The surface to be bound on this HNH nuclease domain-containing protein from Bacillaceae is chemically mixed. Helices bearing aromatic and aliphatic side chains lie beside loops rich in charges and exposed backbone groups, so a binder has to cover nonpolar surface without leaving polar groups unpaired.

The target sequence is: MMSTCRVCKKEKPRYEFEKDSRVKSEDGRTNRCRECKSAANNKAYKAFGRLKEKYPKYGIEIEITKEEVAQLFDAVEGSCYYCGVEESEETGTLQLEHIRPLSQGGRNHISNLLISCRSCNAKKRDKPIVAFYHEYGRFDYYYLPSVIKHIAYFTKRTTEEVEAELVAEYHEYMAEKKRTG

The starting design is a helical minibinder of 75 residues: MTRAERILQELEDFLESELFQRLLEEIAQGSEEALQEIVRRNREALDEMRSAEALFRARQIFFRAMREVKRAMAQ

All structures and binding outcomes here are computed predictions, not measurements.

## Round 1: position 9

The binder mutation p.Gln9Tyr is predicted to strengthen binding. In helix 1, glutamine touches only target Lys24, whereas tyrosine lies across Arg22, Val23 and Lys24. The broad ring probably helps by covering more of this loop. This design becomes the running best.

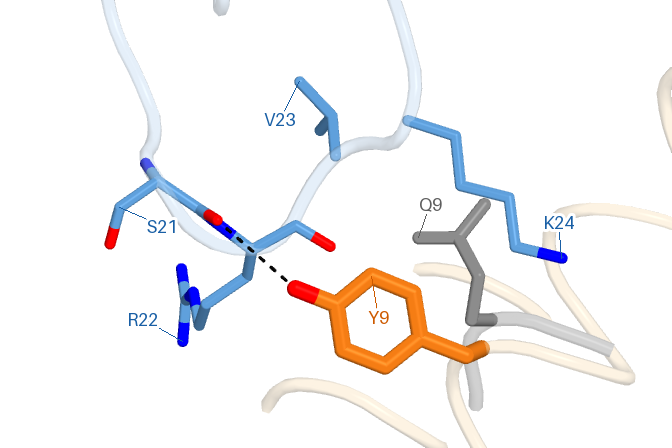
Here p.Gln9Tyr is shown with the old side chain gray, the new one orange, and target Ser21 to Lys24 blue. The close-ups each come from a single predicted structure, whose polar contacts are dashed; the description keeps to bonds found in a majority of the models.

## Round 2: positions 55 and 60

Together, p.Leu55Phe/p.Gln60Ile are predicted to weaken binding and are discarded. In helix 4, Phe55 meets target His150, Tyr153 and Phe154, while Ile60 loses glutamine's hydrogen bonds to target Asp74 and Glu77. Leaving those acids unpartnered may be the cost, though neither mutation is tested alone.

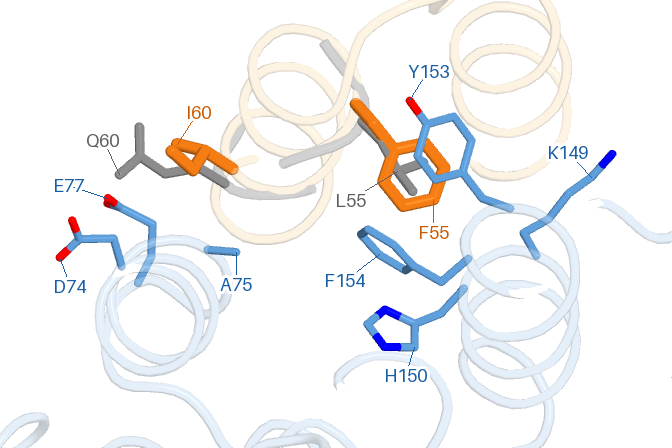
Mutations p.Leu55Phe/p.Gln60Ile with target Asp74, Glu77, His150, Tyr153 and Phe154.

## Round 3: positions 56 and 71

With p.Phe56Gln/p.Arg71Tyr, predicted binding weakens sharply, and the running best stands. Phe56 nestles against target Gln71, Leu72, Ile110 and Phe154, a largely hydrophobic patch, but glutamine reaches only Ala75. Further along helix 4, Tyr71 forfeits a salt bridge to target Glu86. The binder also shifts, and either loss could contribute.

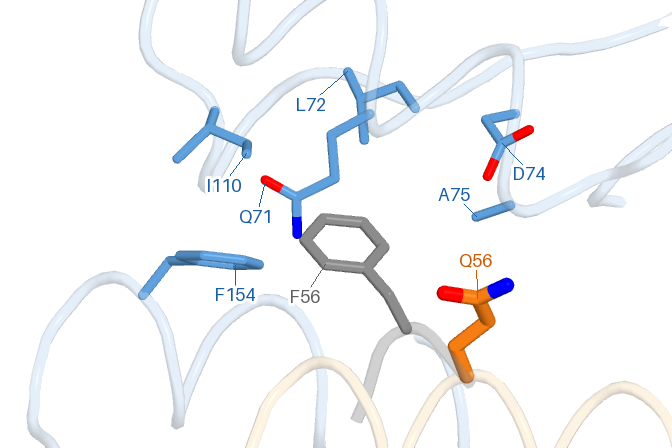
Mutation p.Phe56Gln amid target Gln71, Leu72, Ala75, Ile110 and Phe154.

## Round 4: positions 59 and 67

The pair p.Arg59Ala/p.Arg67His leaves predicted binding about the same and is not kept. In helix 4, Ala59 loses hydrogen bonds to target Tyr81 and His150, and His67 loses links to target Glu77 and Glu86. The binder repositions, forming salt bridges to target Arg138 and Lys149 that may compensate.

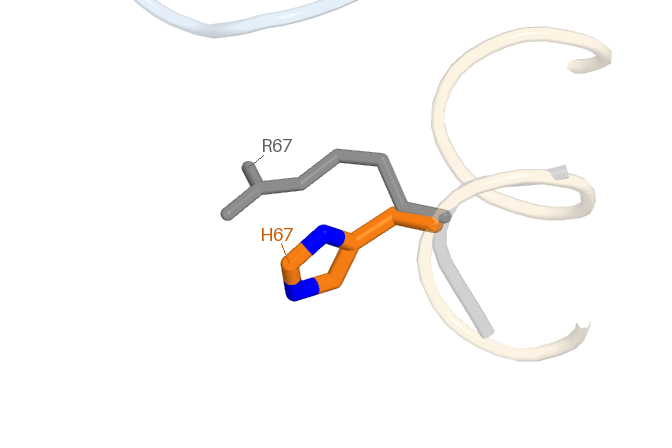
Mutation p.Arg67His, with the old binder superimposed on the new pose.

## Round 5: positions 63 and 66

Introducing p.Phe63Asn/p.Met66Gln is predicted to weaken binding, so both are dropped. Phe63 rests on target Val76, Ser79, Tyr81 and Tyr143, and Met66 on target Tyr142 and Tyr143. Both new amides hydrogen-bond to the target backbone, which apparently does not repay the nonpolar packing that helix 4 loses.

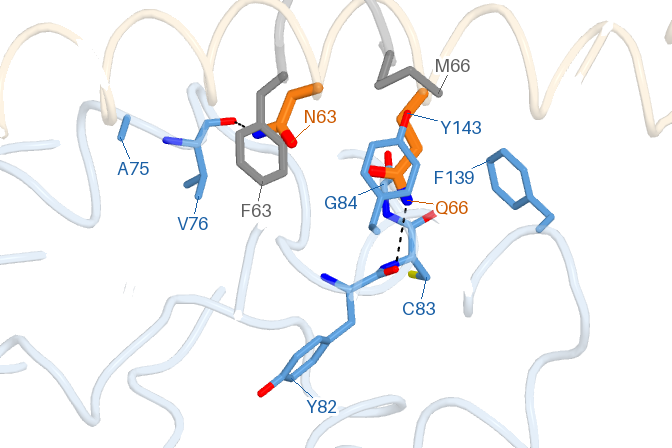
Mutations p.Phe63Asn/p.Met66Gln beside target Val76, Tyr82, Cys83 and Tyr143.

## Round 6: positions 9 and 56

Mutations p.Tyr9Trp/p.Phe56Thr are predicted to weaken binding greatly and are rejected. Trp9 retains only target Lys24, while the small Thr56 trades the hydrophobic patch for target Ala75. The resemblance to round 3 points toward the missing Phe56 ring without isolating it.

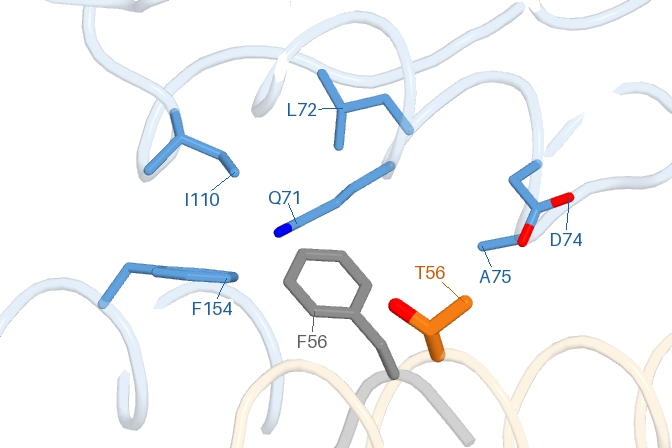
Mutation p.Phe56Thr with target Leu72, Ala75, Ile110 and Phe154.

## Round 7: positions 49 and 67

After p.Met49Ile/p.Arg67Gly, modelled binding is far weaker, and neither is retained. Binder loop residue 49 only grazes target Lys149 in either form. Gly67 loses arginine's hydrogen bond to the target Glu77 backbone and its salt bridge to Glu86, and glycine may also destabilize helix 4.

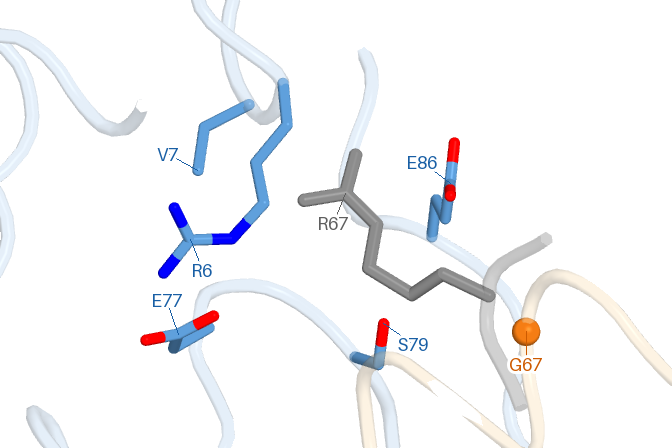
Mutation p.Arg67Gly near target Glu77, Ser79 and Glu86.

## Round 8: positions 53 and 70

The combination p.Glu53Val/p.Lys70Val is predicted to weaken binding markedly and is set aside. Glu53 pairs with target Arg22, while Lys70 pairs with target Asp140 and hydrogen-bonds to the Cys83 backbone. Valine can do none of this, and Val70's new contact with target Phe139 seems a poor exchange for helix 4.

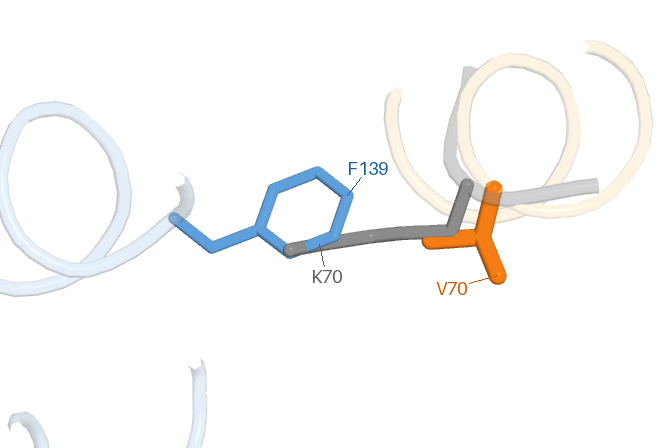
Mutation p.Lys70Val beside target Phe139, with the old binder superimposed on the new pose.

## Round 9: positions 43 and 62

Together, p.Arg43Gln/p.Phe62Met are predicted to strengthen binding and join the running best. Gln43 in helix 3 keeps arginine's contact with target Pro145. Met62 in helix 4 keeps target Tyr143 and adds Ser146. Flexible methionine may fit better, but the credit cannot be divided.

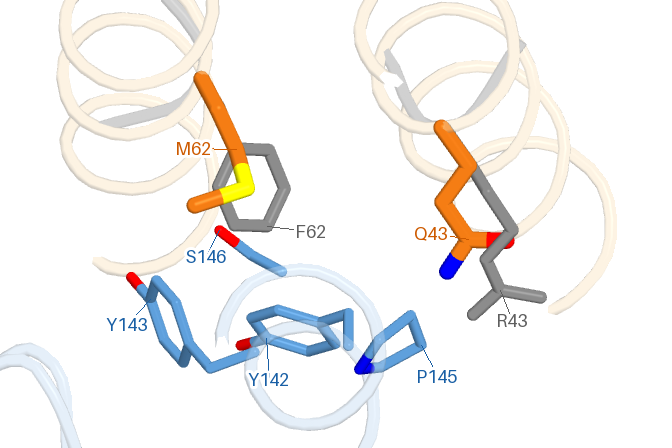
Mutations p.Arg43Gln/p.Phe62Met with target Tyr142, Tyr143, Pro145 and Ser146.

## Round 10: positions 47 and 59

With p.Asp47Glu/p.Arg59Thr, predicted binding strengthens, and both carry forward. Residue 47 in helix 3 still only brushes target Lys149. Thr59 stays against target Ala75 and Tyr81 but loses arginine's hydrogen bonds to Tyr81 and His150. These contacts do not explain the gain.

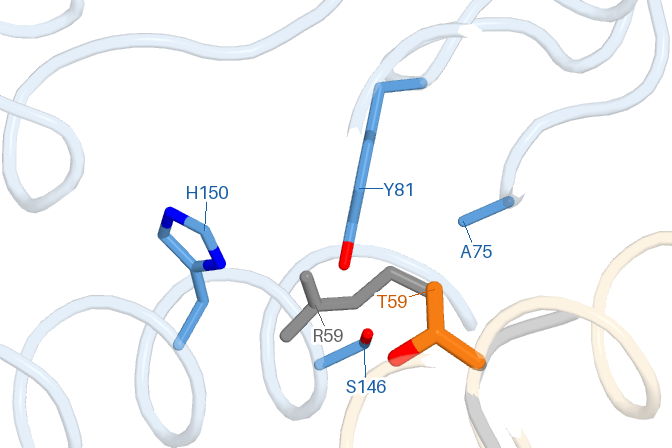
Mutation p.Arg59Thr among target Ala75, Tyr81, Ser146 and His150.

## Round 11: positions 43 and 63

The pair p.Gln43Val/p.Phe63Ile is predicted to weaken binding and is dropped. Val43 sits more firmly on target Pro145, but Ile63 holds only target Val76, losing Ser79, Tyr81 and Tyr143. Hydrophobicity without the ring's reach seems insufficient here.

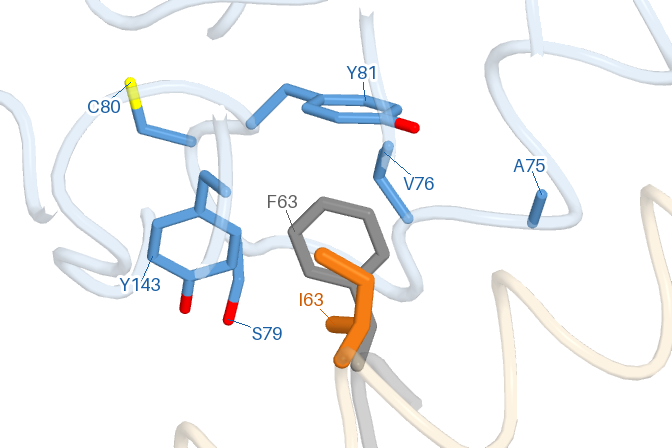
Mutation p.Phe63Ile with target Val76, Ser79, Tyr81 and Tyr143.

## Round 12: positions 51 and 67

Introducing p.Ser51Thr/p.Arg67Lys weakens predicted binding, so the running best stands. Binder loop residue 51 scarcely meets target Tyr153 either way. Lys67 keeps the salt bridge to target Glu77 but loses that to Glu86, along with hydrogen bonds to Val76 and Ser79. Its single amine probably cannot serve as many partners as arginine's guanidinium.

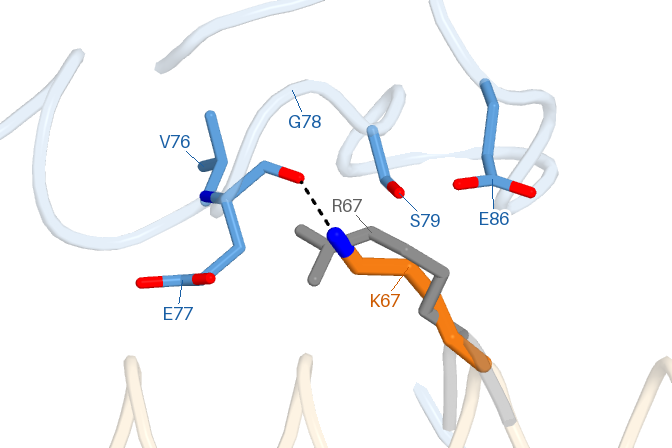
Mutation p.Arg67Lys near target Val76, Glu77, Ser79 and Glu86.

## Round 13: positions 39 and 55

Mutations p.Val39Ala/p.Leu55Phe are predicted to strengthen binding and are kept. Phe55 adds target His150 and Phe154 to leucine's partners, Lys149 and Tyr153. In helix 3, Ala39 still touches target Tyr142, which gains a hydrogen bond from binder Asn42. Aromatic packing may help, in which case round 2 could reflect Ile60 or a need for the smaller Ala39.

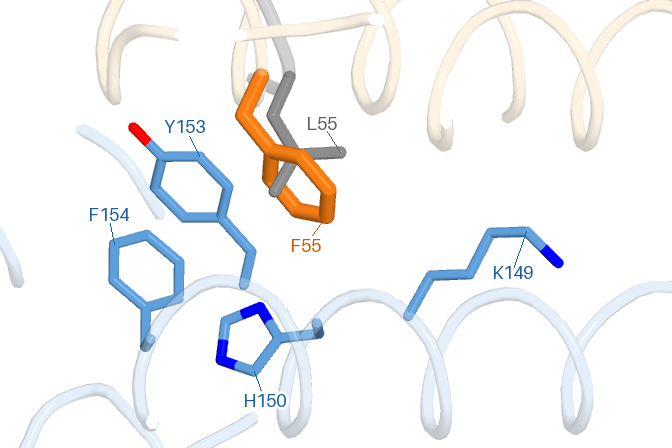
Mutation p.Leu55Phe against target Lys149, His150, Tyr153 and Phe154.

## Round 14: positions 32 and 67

After p.Glu32Tyr/p.Arg67Tyr, predicted binding is much weaker, and both are rejected. Residue 32 switches from target Tyr141 to Tyr142, and its helix 3 neighbours lose contacts with those rings. Tyr67 hydrogen-bonds to target Glu86 but releases the Glu77 backbone. Either disturbance could be responsible.

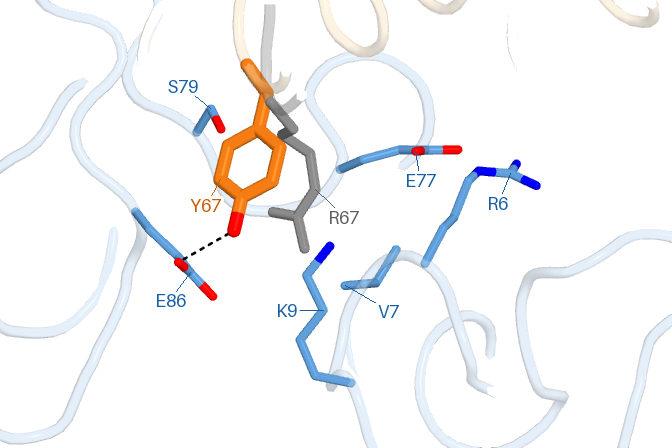
Mutation p.Arg67Tyr with target Lys9, Glu77 and Glu86.

## Round 15: position 36

The mutation p.Gln36Arg leaves predicted binding essentially unchanged and is not adopted. Both side chains lean on target Tyr141 from helix 3, and the added charge apparently contributes little.

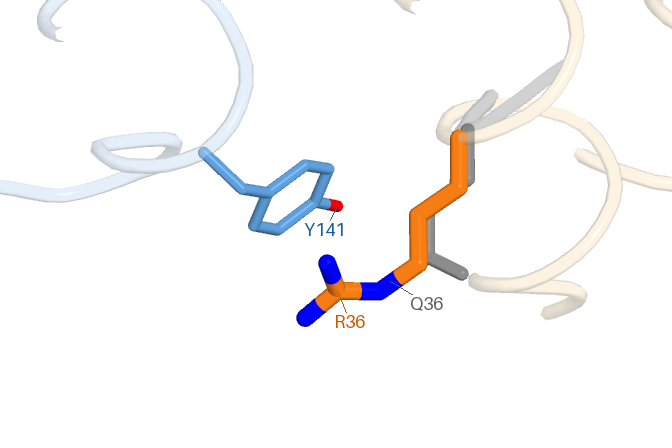
Mutation p.Gln36Arg beside target Tyr141.

## Round 16: positions 55 and 66

The combination p.Phe55Leu/p.Met66Phe is predicted to weaken binding and is discarded. Leu55 loses target His150. Met66 spans target Phe139, Tyr142 and Tyr143, whereas the stiffer phenylalanine meets only Tyr142. Reduced packing at either site may account for the result.

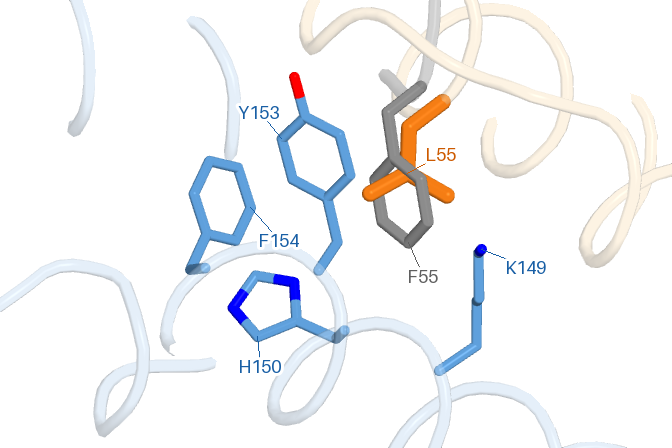
Mutation p.Phe55Leu with target Lys149, His150, Tyr153 and Phe154.

## Round 17: position 32

With p.Glu32Lys, predicted binding holds roughly steady, and the running best is unchanged. Glutamate touches target Tyr141, while lysine finds no lasting partner, suggesting that this contact matters little.

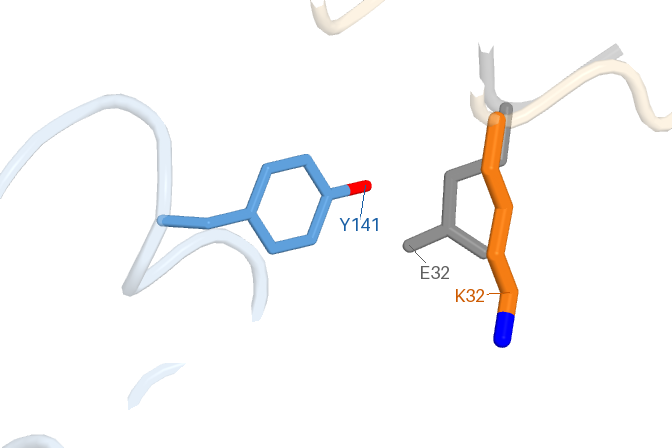
Mutation p.Glu32Lys near target Tyr141.

## What the target asks of a binder

The best design comes from round 13 and is predicted to bind far more strongly than the start, with a confidently modelled interface. It carries p.Gln9Tyr/p.Val39Ala/p.Arg43Gln/p.Asp47Glu/p.Leu55Phe/p.Arg59Thr/p.Phe62Met.

Its sequence is: MTRAERILYELEDFLESELFQRLLEEIAQGSEEALQEIARRNQEALEEMRSAEAFFRATQIMFRAMREVKRAMAQ

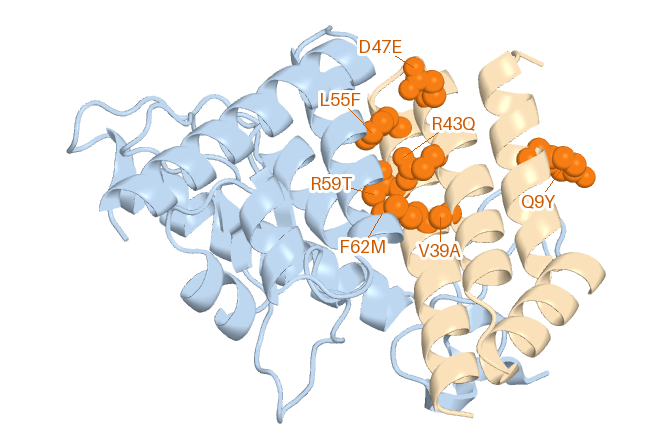
The final complex, with the target pale blue, the binder pale orange, and side chains changed from the start as orange spheres.

Because most mutations come in pairs, preferences at single positions are largely inferred. The predictions favor an interface carried by binder helix 4, with phenylalanines at 55, 56 and 63 covering hydrophobic and aromatic patches, and flexible methionines at 62 and 66 against the target's tyrosines. Around this core they favor polar binder residues: Glu53 and Lys70 opposite complementary charges, and Gln60 and Arg67 bonded to the target's acidic stretch. Binder Tyr9 helps at the basic loop, small residues suffice at 39 and 59, and positions 32 and 36 tolerate positive charge.

The predictions disfavor shrinking binder Phe56 or Phe63, making the polar partners aliphatic, and possibly placing rings at 32 or 66. Arg67 is best retained, since its only tolerated replacement comes with a second mutation and a shifted pose.